# Mutating a nanobody against a Halobacterial output domain

A tyrosine sat on a strand in the middle of the site, with aliphatic side chains around it and an aspartate-rich loop to one side. It belonged to the target, a Halobacterial output domain-containing protein from the Rhizobium/Agrobacterium group. The binder was a nanobody (VHH) of 124 residues.

Target sequence: MINPREQVISCFNERGSVVTIIKAMRKPDPDAVDEAPLTVIYYTVDGYLVELLPDGNFEIVLTREKLTRAK

Starting nanobody: QVQLQESGGGLVQAGDSLRLSCAASGRTSSILAMGWFRQAPGKEREFVAGITVAVNIAHYADFVKGRFTISRDNVKNTVYLQMNSLKPEDTAVYYCAAAVLRRGGPRGLEYAYWGQGTQVTVSS

The predicted pose of the binder on its target:
């Protein structure tokens, strides 16, 4: 069953293009030893892992590219 | 363990439509995205379309140009690829794939599970 608490977050990259981020809230599966144990994960629609920063903006983990929340 | 089974491939004429299906079974709760890839003989496998399972948001390779649509049935863990206005260059084996987030991997979602593929052949 898919958790209904997932969210869509719109951001802009440094070039001004829209980047859509998925916030997925999940319960860790204690039997899934090869999966990340995170309860909340952020990733772009095309699958890049994203980190929420203390200032409320985001950063693509692989590239360190900053994403500015659109609101 | 996740198992993926494609269906719906076949031989069609240029301009025709075709709908591919992919059913996921096994430990599907770990899947964060599903996608379609294709590979023509002598060419590298290439991304076609993907969809996030949480909110069913799709993204497409540029060559799709609105001709293909990915969708998902949340209840059945089934993803579809509707292919319209097919061209001979769309001839390929189409693979369904499922993406997960691996422990310790900084890149993000990885397409870790793959179907056996379904042949699509478009004649002129």

Every structure and binding effect here was a computed estimate, and none was measured. Residues were numbered sequentially along each chain, without an antibody numbering scheme.

At the start, the binder's CDR1 reached target D29, E35 and I41. CDR2 lay against the target's central tyrosine, Y43, and its E6, V8, I22, V45 and D46, while CDR3 stretched from target V33 to L62. Each variant was made from, and compared with, the best design so far, called the template.

## 1. L to R at position 109

Following L to R at position 109 in CDR3, the binder was predicted to hold the target far less tightly. The leucine had packed against target Y43 and G47, with a hydrogen bond between its backbone and that of G47. With arginine, no reliable binding pose emerged. A long, charged side chain presumably suited this aromatic surface poorly.

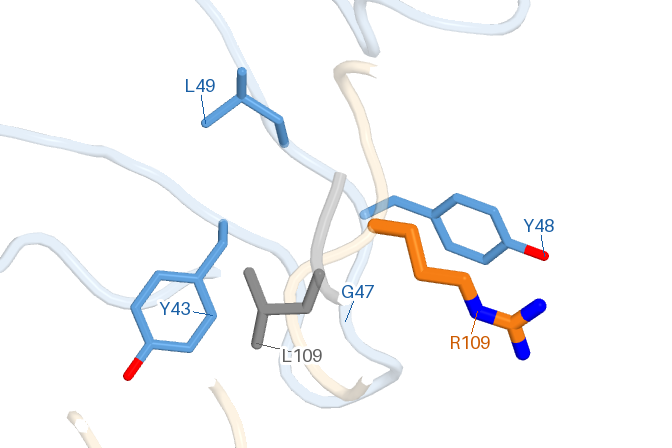
L to R at binder position 109 beside target Y43, G47, Y48 and L49, with the old side chain gray, the new one orange and target residues blue. These views use one predicted model apiece and draw its polar contacts as dashes; the discussion ignores those that don't recur across predictions.

## 2. I to S at position 57

The variant with I to S at position 57 was predicted to bind much less strongly. This CDR2 isoleucine had rested on target V8 and V45, and the serine variant could not be placed with confidence. Small, polar serine likely left those valines without a hydrophobic partner.

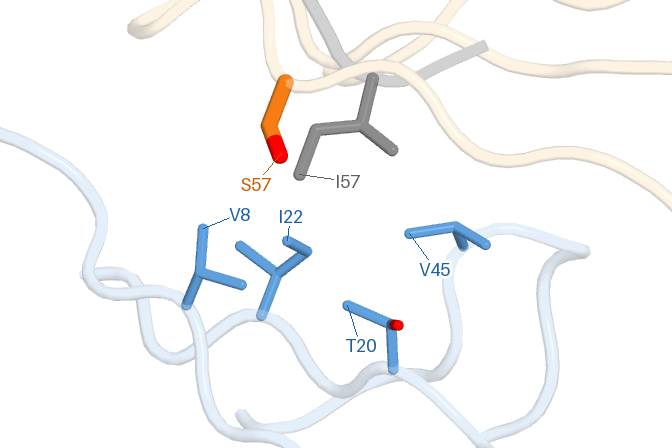
I to S at binder position 57, with target V8, T20, I22 and V45.

## 3. T to Q at position 52

After T to Q at position 52, predicted binding was reduced, tentatively. The CDR2 threonine had nestled among target I22, Y43 and V45, whereas the glutamine variant had no dependable pose. Its longer side chain and polar amide may have been hard to accommodate in that largely nonpolar space.

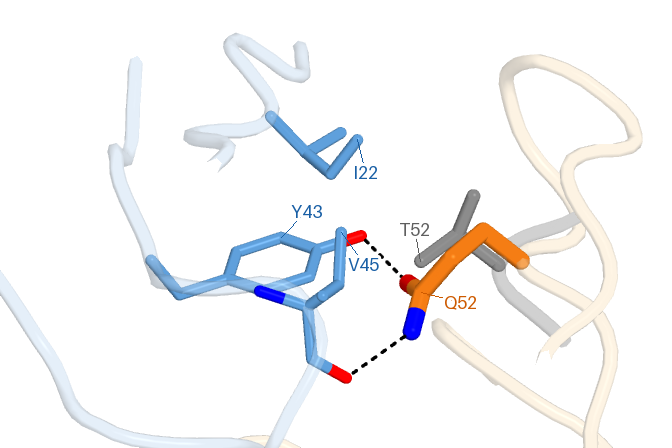
T to Q at binder position 52, with target I22, Y43 and V45.

## 4. V to M at position 55

V to M at position 55 was expected to weaken binding greatly. The CDR2 valine had touched target E6, V8 and I22, but with methionine the complex became uncertain. Both residues are hydrophobic, so shape was the likelier cause: a long, flexible chain had replaced a short, branched one.

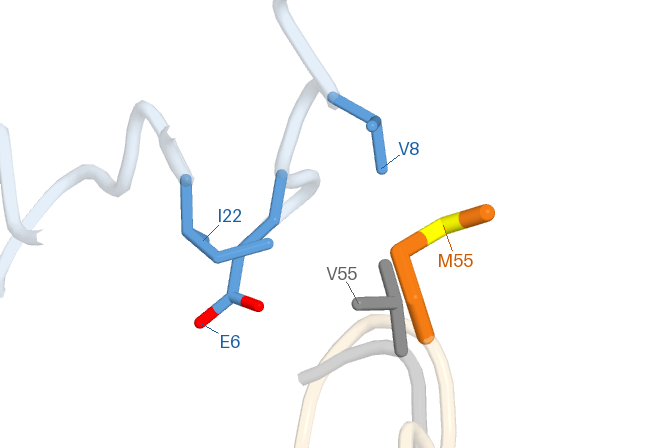
V to M at binder position 55, with target E6, V8 and I22.

## 5. L to I at position 101

With L to I at position 101 in CDR3, the modelled bond with the target was about as strong as in the template. Leucine had packed against target A36, I41 and L49 and shared a backbone hydrogen bond with A36. Isoleucine kept only I41, and binder R103 also came off target E35. Those lost contacts apparently mattered little. The template stayed as it was.

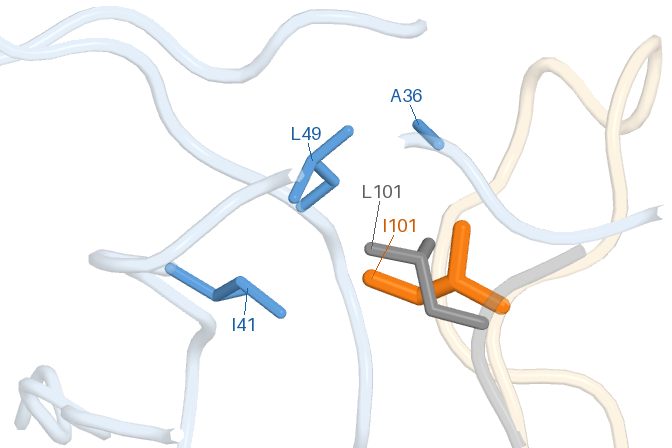
L to I at binder position 101, with target A36, I41 and L49.

## 6. L to N at position 109

As a result of L to N at position 109, computed affinity decreased sharply. Leucine's contacts with target Y43 and G47 gave way to an unsettled pose. Asparagine is uncharged and close to leucine in size, which suggested that polarity, more than length or charge alone, was the trouble here.

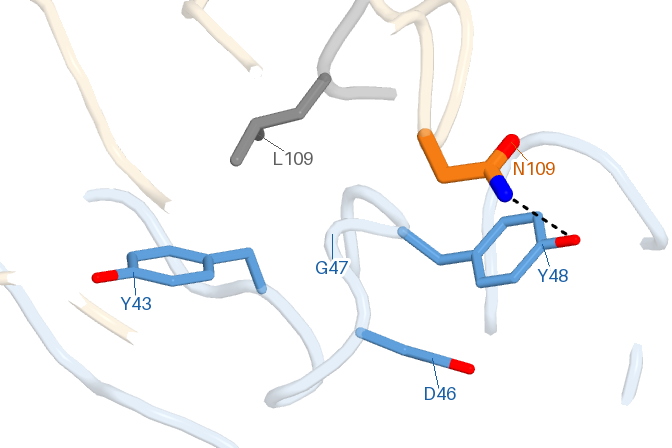
L to N at binder position 109, with target Y43, D46, G47 and Y48.

## 7. A to Y at position 58

Following A to Y at position 58, the binder was predicted to grip the target less tightly. This CDR2 alanine had only grazed target V45, yet the tyrosine variant had no trustworthy pose. The contacts did not explain this, though a bulky ring might have disturbed the neighbouring binder residues I57 and H59.

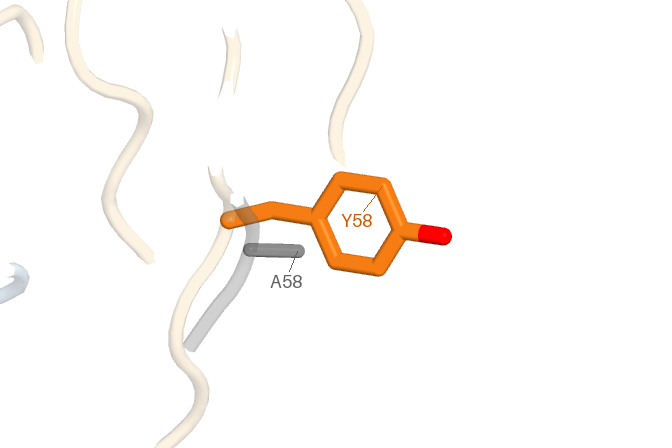
A to Y at binder position 58, with no target residue near enough to draw.

## 8. A to G at position 54

The variant with A to G at position 54 was predicted to bind more strongly. The CDR2 alanine had pressed on target E6, while glycine merely brushed N3 and E6. Elsewhere, binder S30 lost its hydrogen bond to target E35, and binder L101 lost both its packing and its backbone bond with target A36.

These losses could not account for a gain. Perhaps removing the methyl group relieved crowding, or glycine's flexibility let the loop settle. This variant became the template.

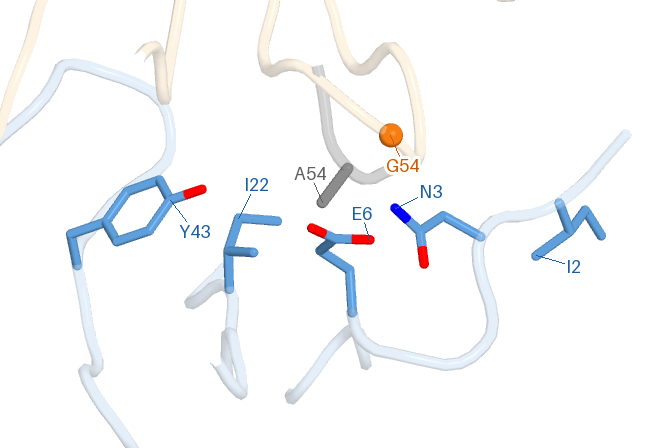
A to G at binder position 54, with target I2, N3, E6, I22 and Y43.

## 9. R to L at position 102

After R to L at position 102, predicted binding was tentatively about unchanged. This CDR3 arginine had formed a salt bridge with target D34 in the starting design, but had no lasting contact in the current template. Leucine had none either, which likely explained the indifference. Binder R27 gained a hydrogen bond to the backbone of target P30, but the mutation was not kept.

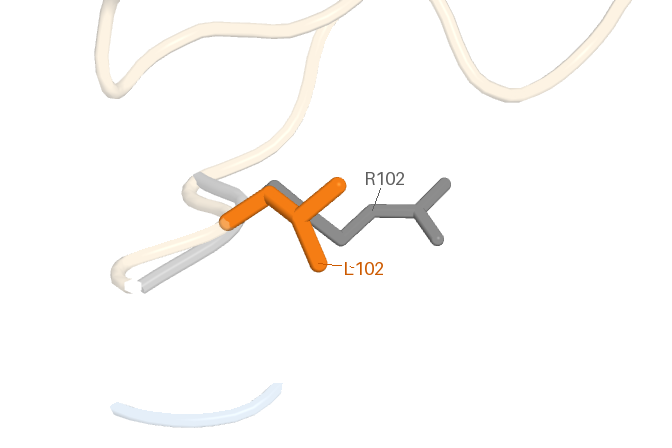
R to L at binder position 102, with no target residue near enough to draw.

## 10. G to P at position 108

G to P at position 108 was expected to weaken binding severely. The CDR3 glycine had lightly touched target G47 and L49, and proline packed against G47, Y48 and L49. More contact was evidently not enough. On either side, binder R107 and L109 made backbone hydrogen bonds to the target, and proline may have strained a conformation that glycine adopted easily.

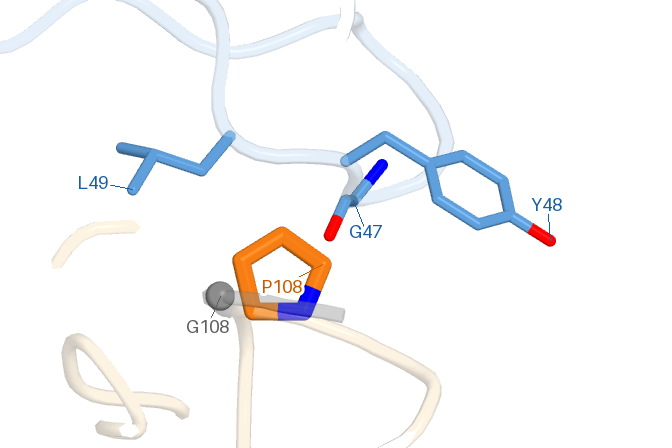
G to P at binder position 108, with target G47, Y48 and L49.

## 11. R to V at position 107

With R to V at position 107 in CDR3, the modelled bond with the target was weaker than in the template. Arginine had lain against target Y48 and shared a backbone hydrogen bond with L49. Valine kept that bond but traded Y48 for L62.

Binder R103 gained salt bridges with target D29 and D31, and binder P106 met target V61, without making up the difference. A short, branched side chain may have been a poor replacement for arginine's long reach.

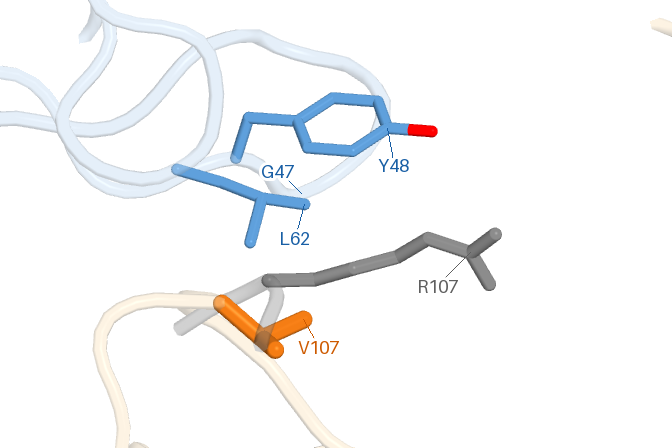
R to V at binder position 107, with target G47, Y48 and L62.

## 12. A to M at position 58

As a result of A to M at position 58, computed affinity decreased. Alanine's faint contact with target V45 disappeared, and methionine found no stable partner. As with tyrosine, a larger side chain had fared worse, possibly through an effect on the shape of CDR2.

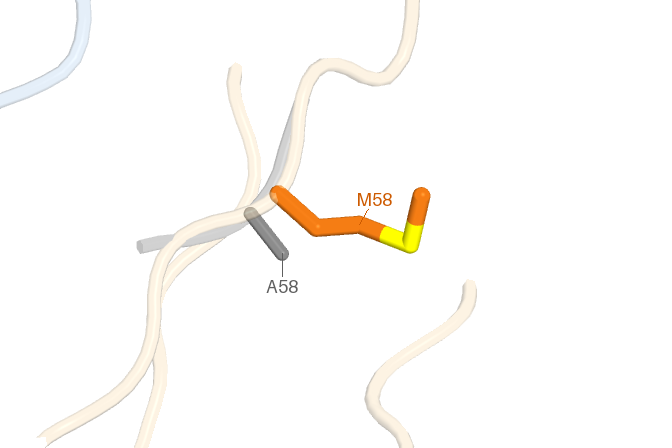
A to M at binder position 58, with no target residue near enough to draw.

## 13. L to I at position 32

Following L to I at position 32, the binder was predicted to bind far less tightly. In the template, this CDR1 leucine spanned target I41 and Y43. Isoleucine stayed on Y43 and hydrogen-bonded to it through its own backbone, but lost I41. Moving the branch point closer to the backbone seemingly spoiled the fit, although the same swap had been tolerated at binder position 101.

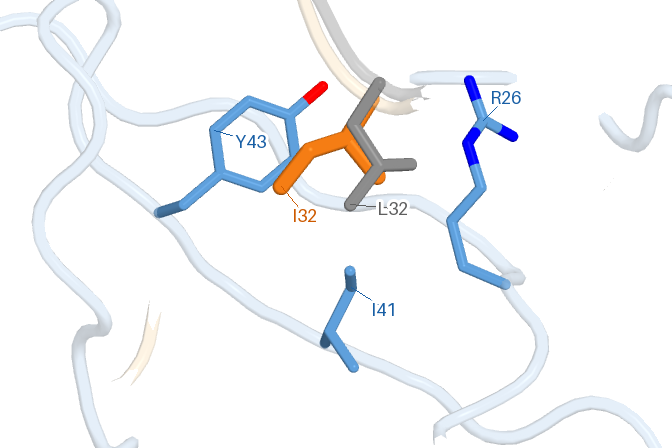
L to I at binder position 32, with target R26, I41 and Y43.

## 14. L to D at position 101 and L to E at position 109

The variant with L to D at position 101 and L to E at position 109 was predicted to bind much less strongly. Binder L101 had covered target I41 and L49, and binder L109 had covered target Y43 and G47. With both acids, no convincing pose remained. Burying carboxylates against nonpolar surfaces was likely costly, but the two effects could not be separated.

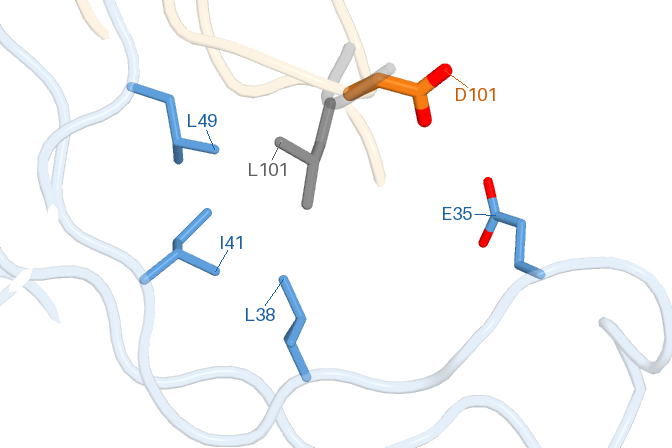
L to D at binder position 101, laid onto the earlier design's pose, with target E35, L38, I41 and L49.

## 15. R to Y at position 107 and L to Y at position 109

After R to Y at position 107 and L to Y at position 109, predicted binding was tentatively about unchanged. Binder Y107 gave up arginine's packing on target Y48 and backbone bond with L49, and only skimmed L49 and L62. Binder Y109 kept leucine's contacts with target Y43 and G47, spread onto V45 and D46, and hydrogen-bonded to the V45 backbone. Binder R103 also gained a salt bridge with target D31, and binder P106 reached target L62.

Gains at one position may have offset losses at the other. Tyrosine's ring plausibly supplied the nonpolar surface that position 109 needed. The template was retained.

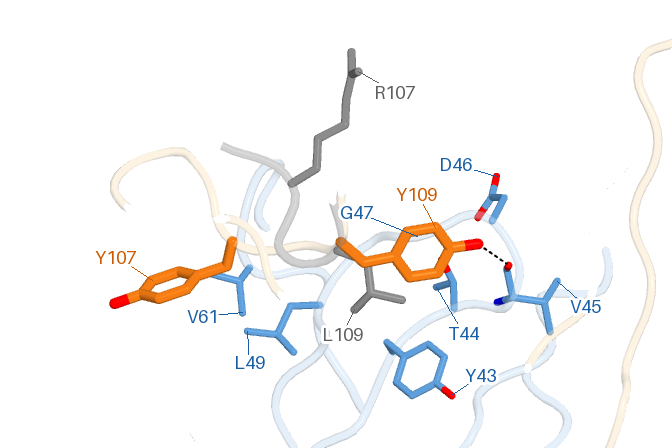
R to Y at binder position 107 and L to Y at 109, with target Y43, V45, D46, G47 and L49.

## 16. I to W at position 31 and Y to F at position 113

I to W at position 31 and Y to F at position 113 were together expected to improve binding. Neither original residue had kept a steady contact with the target. In CDR1, W31 now hydrogen-bonded through its backbone to target R26, and in CDR3, F113 packed on target P30.

Aromatic rings often stack well on proline, and tryptophan may have helped indirectly by positioning its loop. Neither mutation was tested alone, so the credit belonged to the pair. Both entered the template.

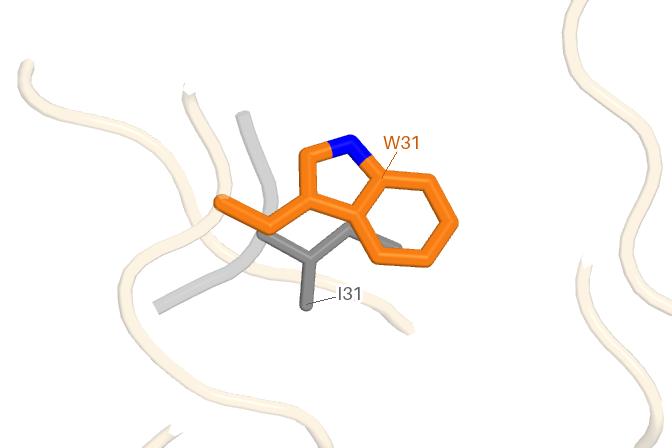
I to W at binder position 31, with no target residue near enough to draw.

## 17. L to D at position 109

With L to D at position 109, the modelled bond with the target was far weaker than in the template. Leucine had still been seated on target Y43 and G47, and aspartate left the pose in doubt. Positive, neutral polar and negative side chains had now all fared badly here, consistent with a need for nonpolar packing.

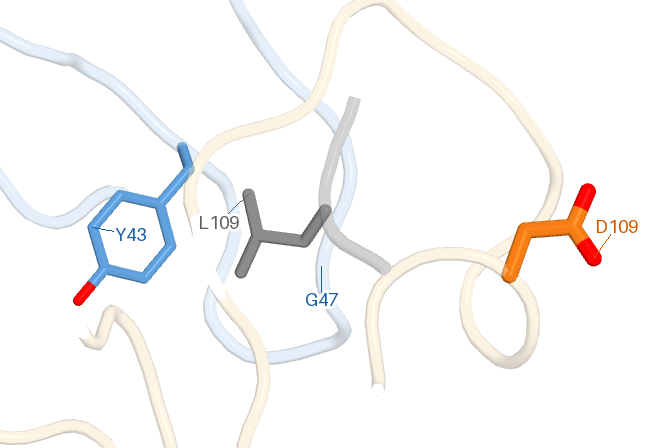
L to D at binder position 109, laid onto the earlier design's pose, with target Y43 and G47.

## 18. V to T at position 55

As a result of V to T at position 55, computed affinity increased. Threonine packed on target V8 and I22 just as valine had, while binder T52 slipped away from target Y43. Unlike methionine, threonine preserved the short, branched shape. Its hydroxyl may have suited a partly exposed spot, but no new contact explained the gain. This variant became the template.

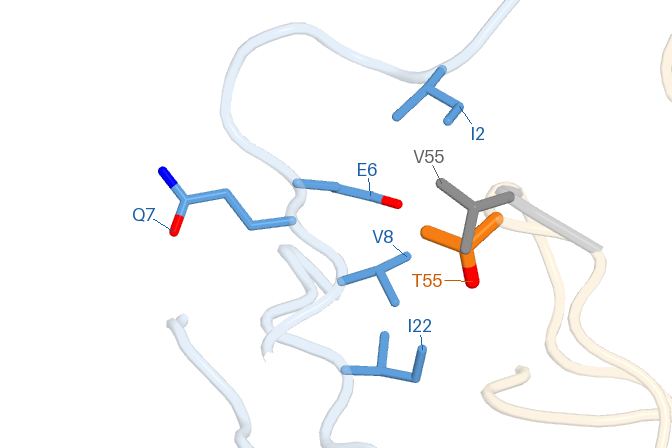
V to T at binder position 55, with target I2, E6, Q7, V8 and I22.

## 19. G to A at position 108

Following G to A at position 108, the binder was predicted to hold the target less tightly. Where glycine had just grazed target G47 and L49, alanine packed on Y43 and L49 and made a backbone hydrogen bond with G47.

The surroundings shifted too. The backbone bond with target L49 passed from binder R107 to P106, which also met target L62. Binder L101 moved from target L49 to P28, and binder H59 lost its hydrogen bond to the target V45 backbone. Even a methyl group appeared to displace the loop, so the template kept its glycine.

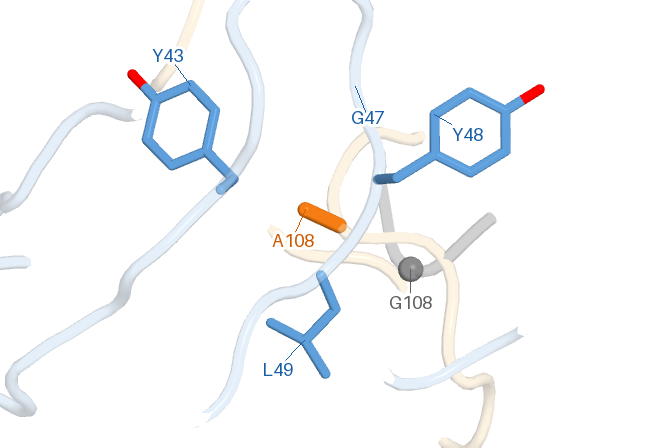
G to A at binder position 108, with target Y43, G47, Y48 and L49.

## The final design and the target's preferences

The best design was variant 18, which carried I to W at position 31, A to G at 54, V to T at 55 and Y to F at 113. Its interface was modelled with confidence, and it was predicted to bind far better than the starting nanobody.

Final nanobody: QVQLQESGGGLVQAGDSLRLSCAASGRTSSWLAMGWFRQAPGKEREFVAGITVGTNIAHYADFVKGRFTISRDNVKNTVYLQMNSLKPEDTAVYYCAAAVLRRGGPRGLEYAFWGQGTQVTVSS

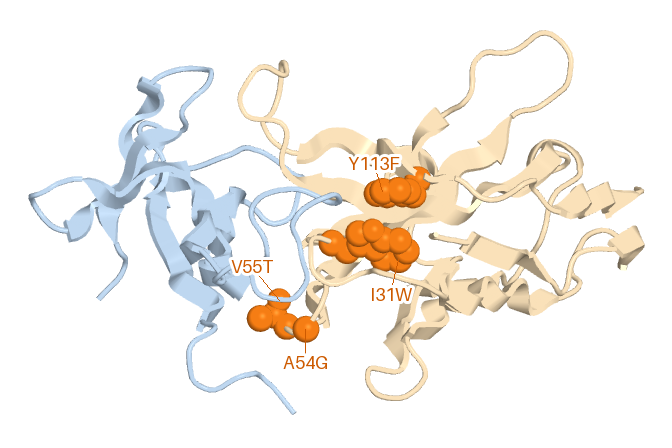
The whole final complex, with the target pale blue, the binder pale orange and the side chains that differ from the start as orange spheres.

The predictions favored close nonpolar packing around target Y43. That meant leucine at binder position 32, against target R26, I41 and Y43, and leucine at 109, against target Y43 and G47. Tyrosine at 109 was tolerated, though tested only alongside tyrosine at 107. At binder position 101, leucine or isoleucine served against target I41.

Over target V8, I22 and V45, the predictions favored compact, branched binder side chains: threonine at 52 and 55, and isoleucine at 57. Beside them, binder H59 hydrogen-bonded to the target V45 backbone. Binder positions 54 and 108 did best as glycine, 58 as alanine, and 107 as arginine lying on target Y48. The binder pair W31 and F113 was favored near target R26 and P30.

The changes to avoid, by these predictions, were charged or small polar residues at binder position 109, serine at 57, isoleucine at 32, valine at 107, and larger side chains at 52, 55, 58 or 108. Extra contacts and salt bridges to the target's acidic loop were no guarantee of better predicted binding, which seemed to depend more on a snug fit around Y43.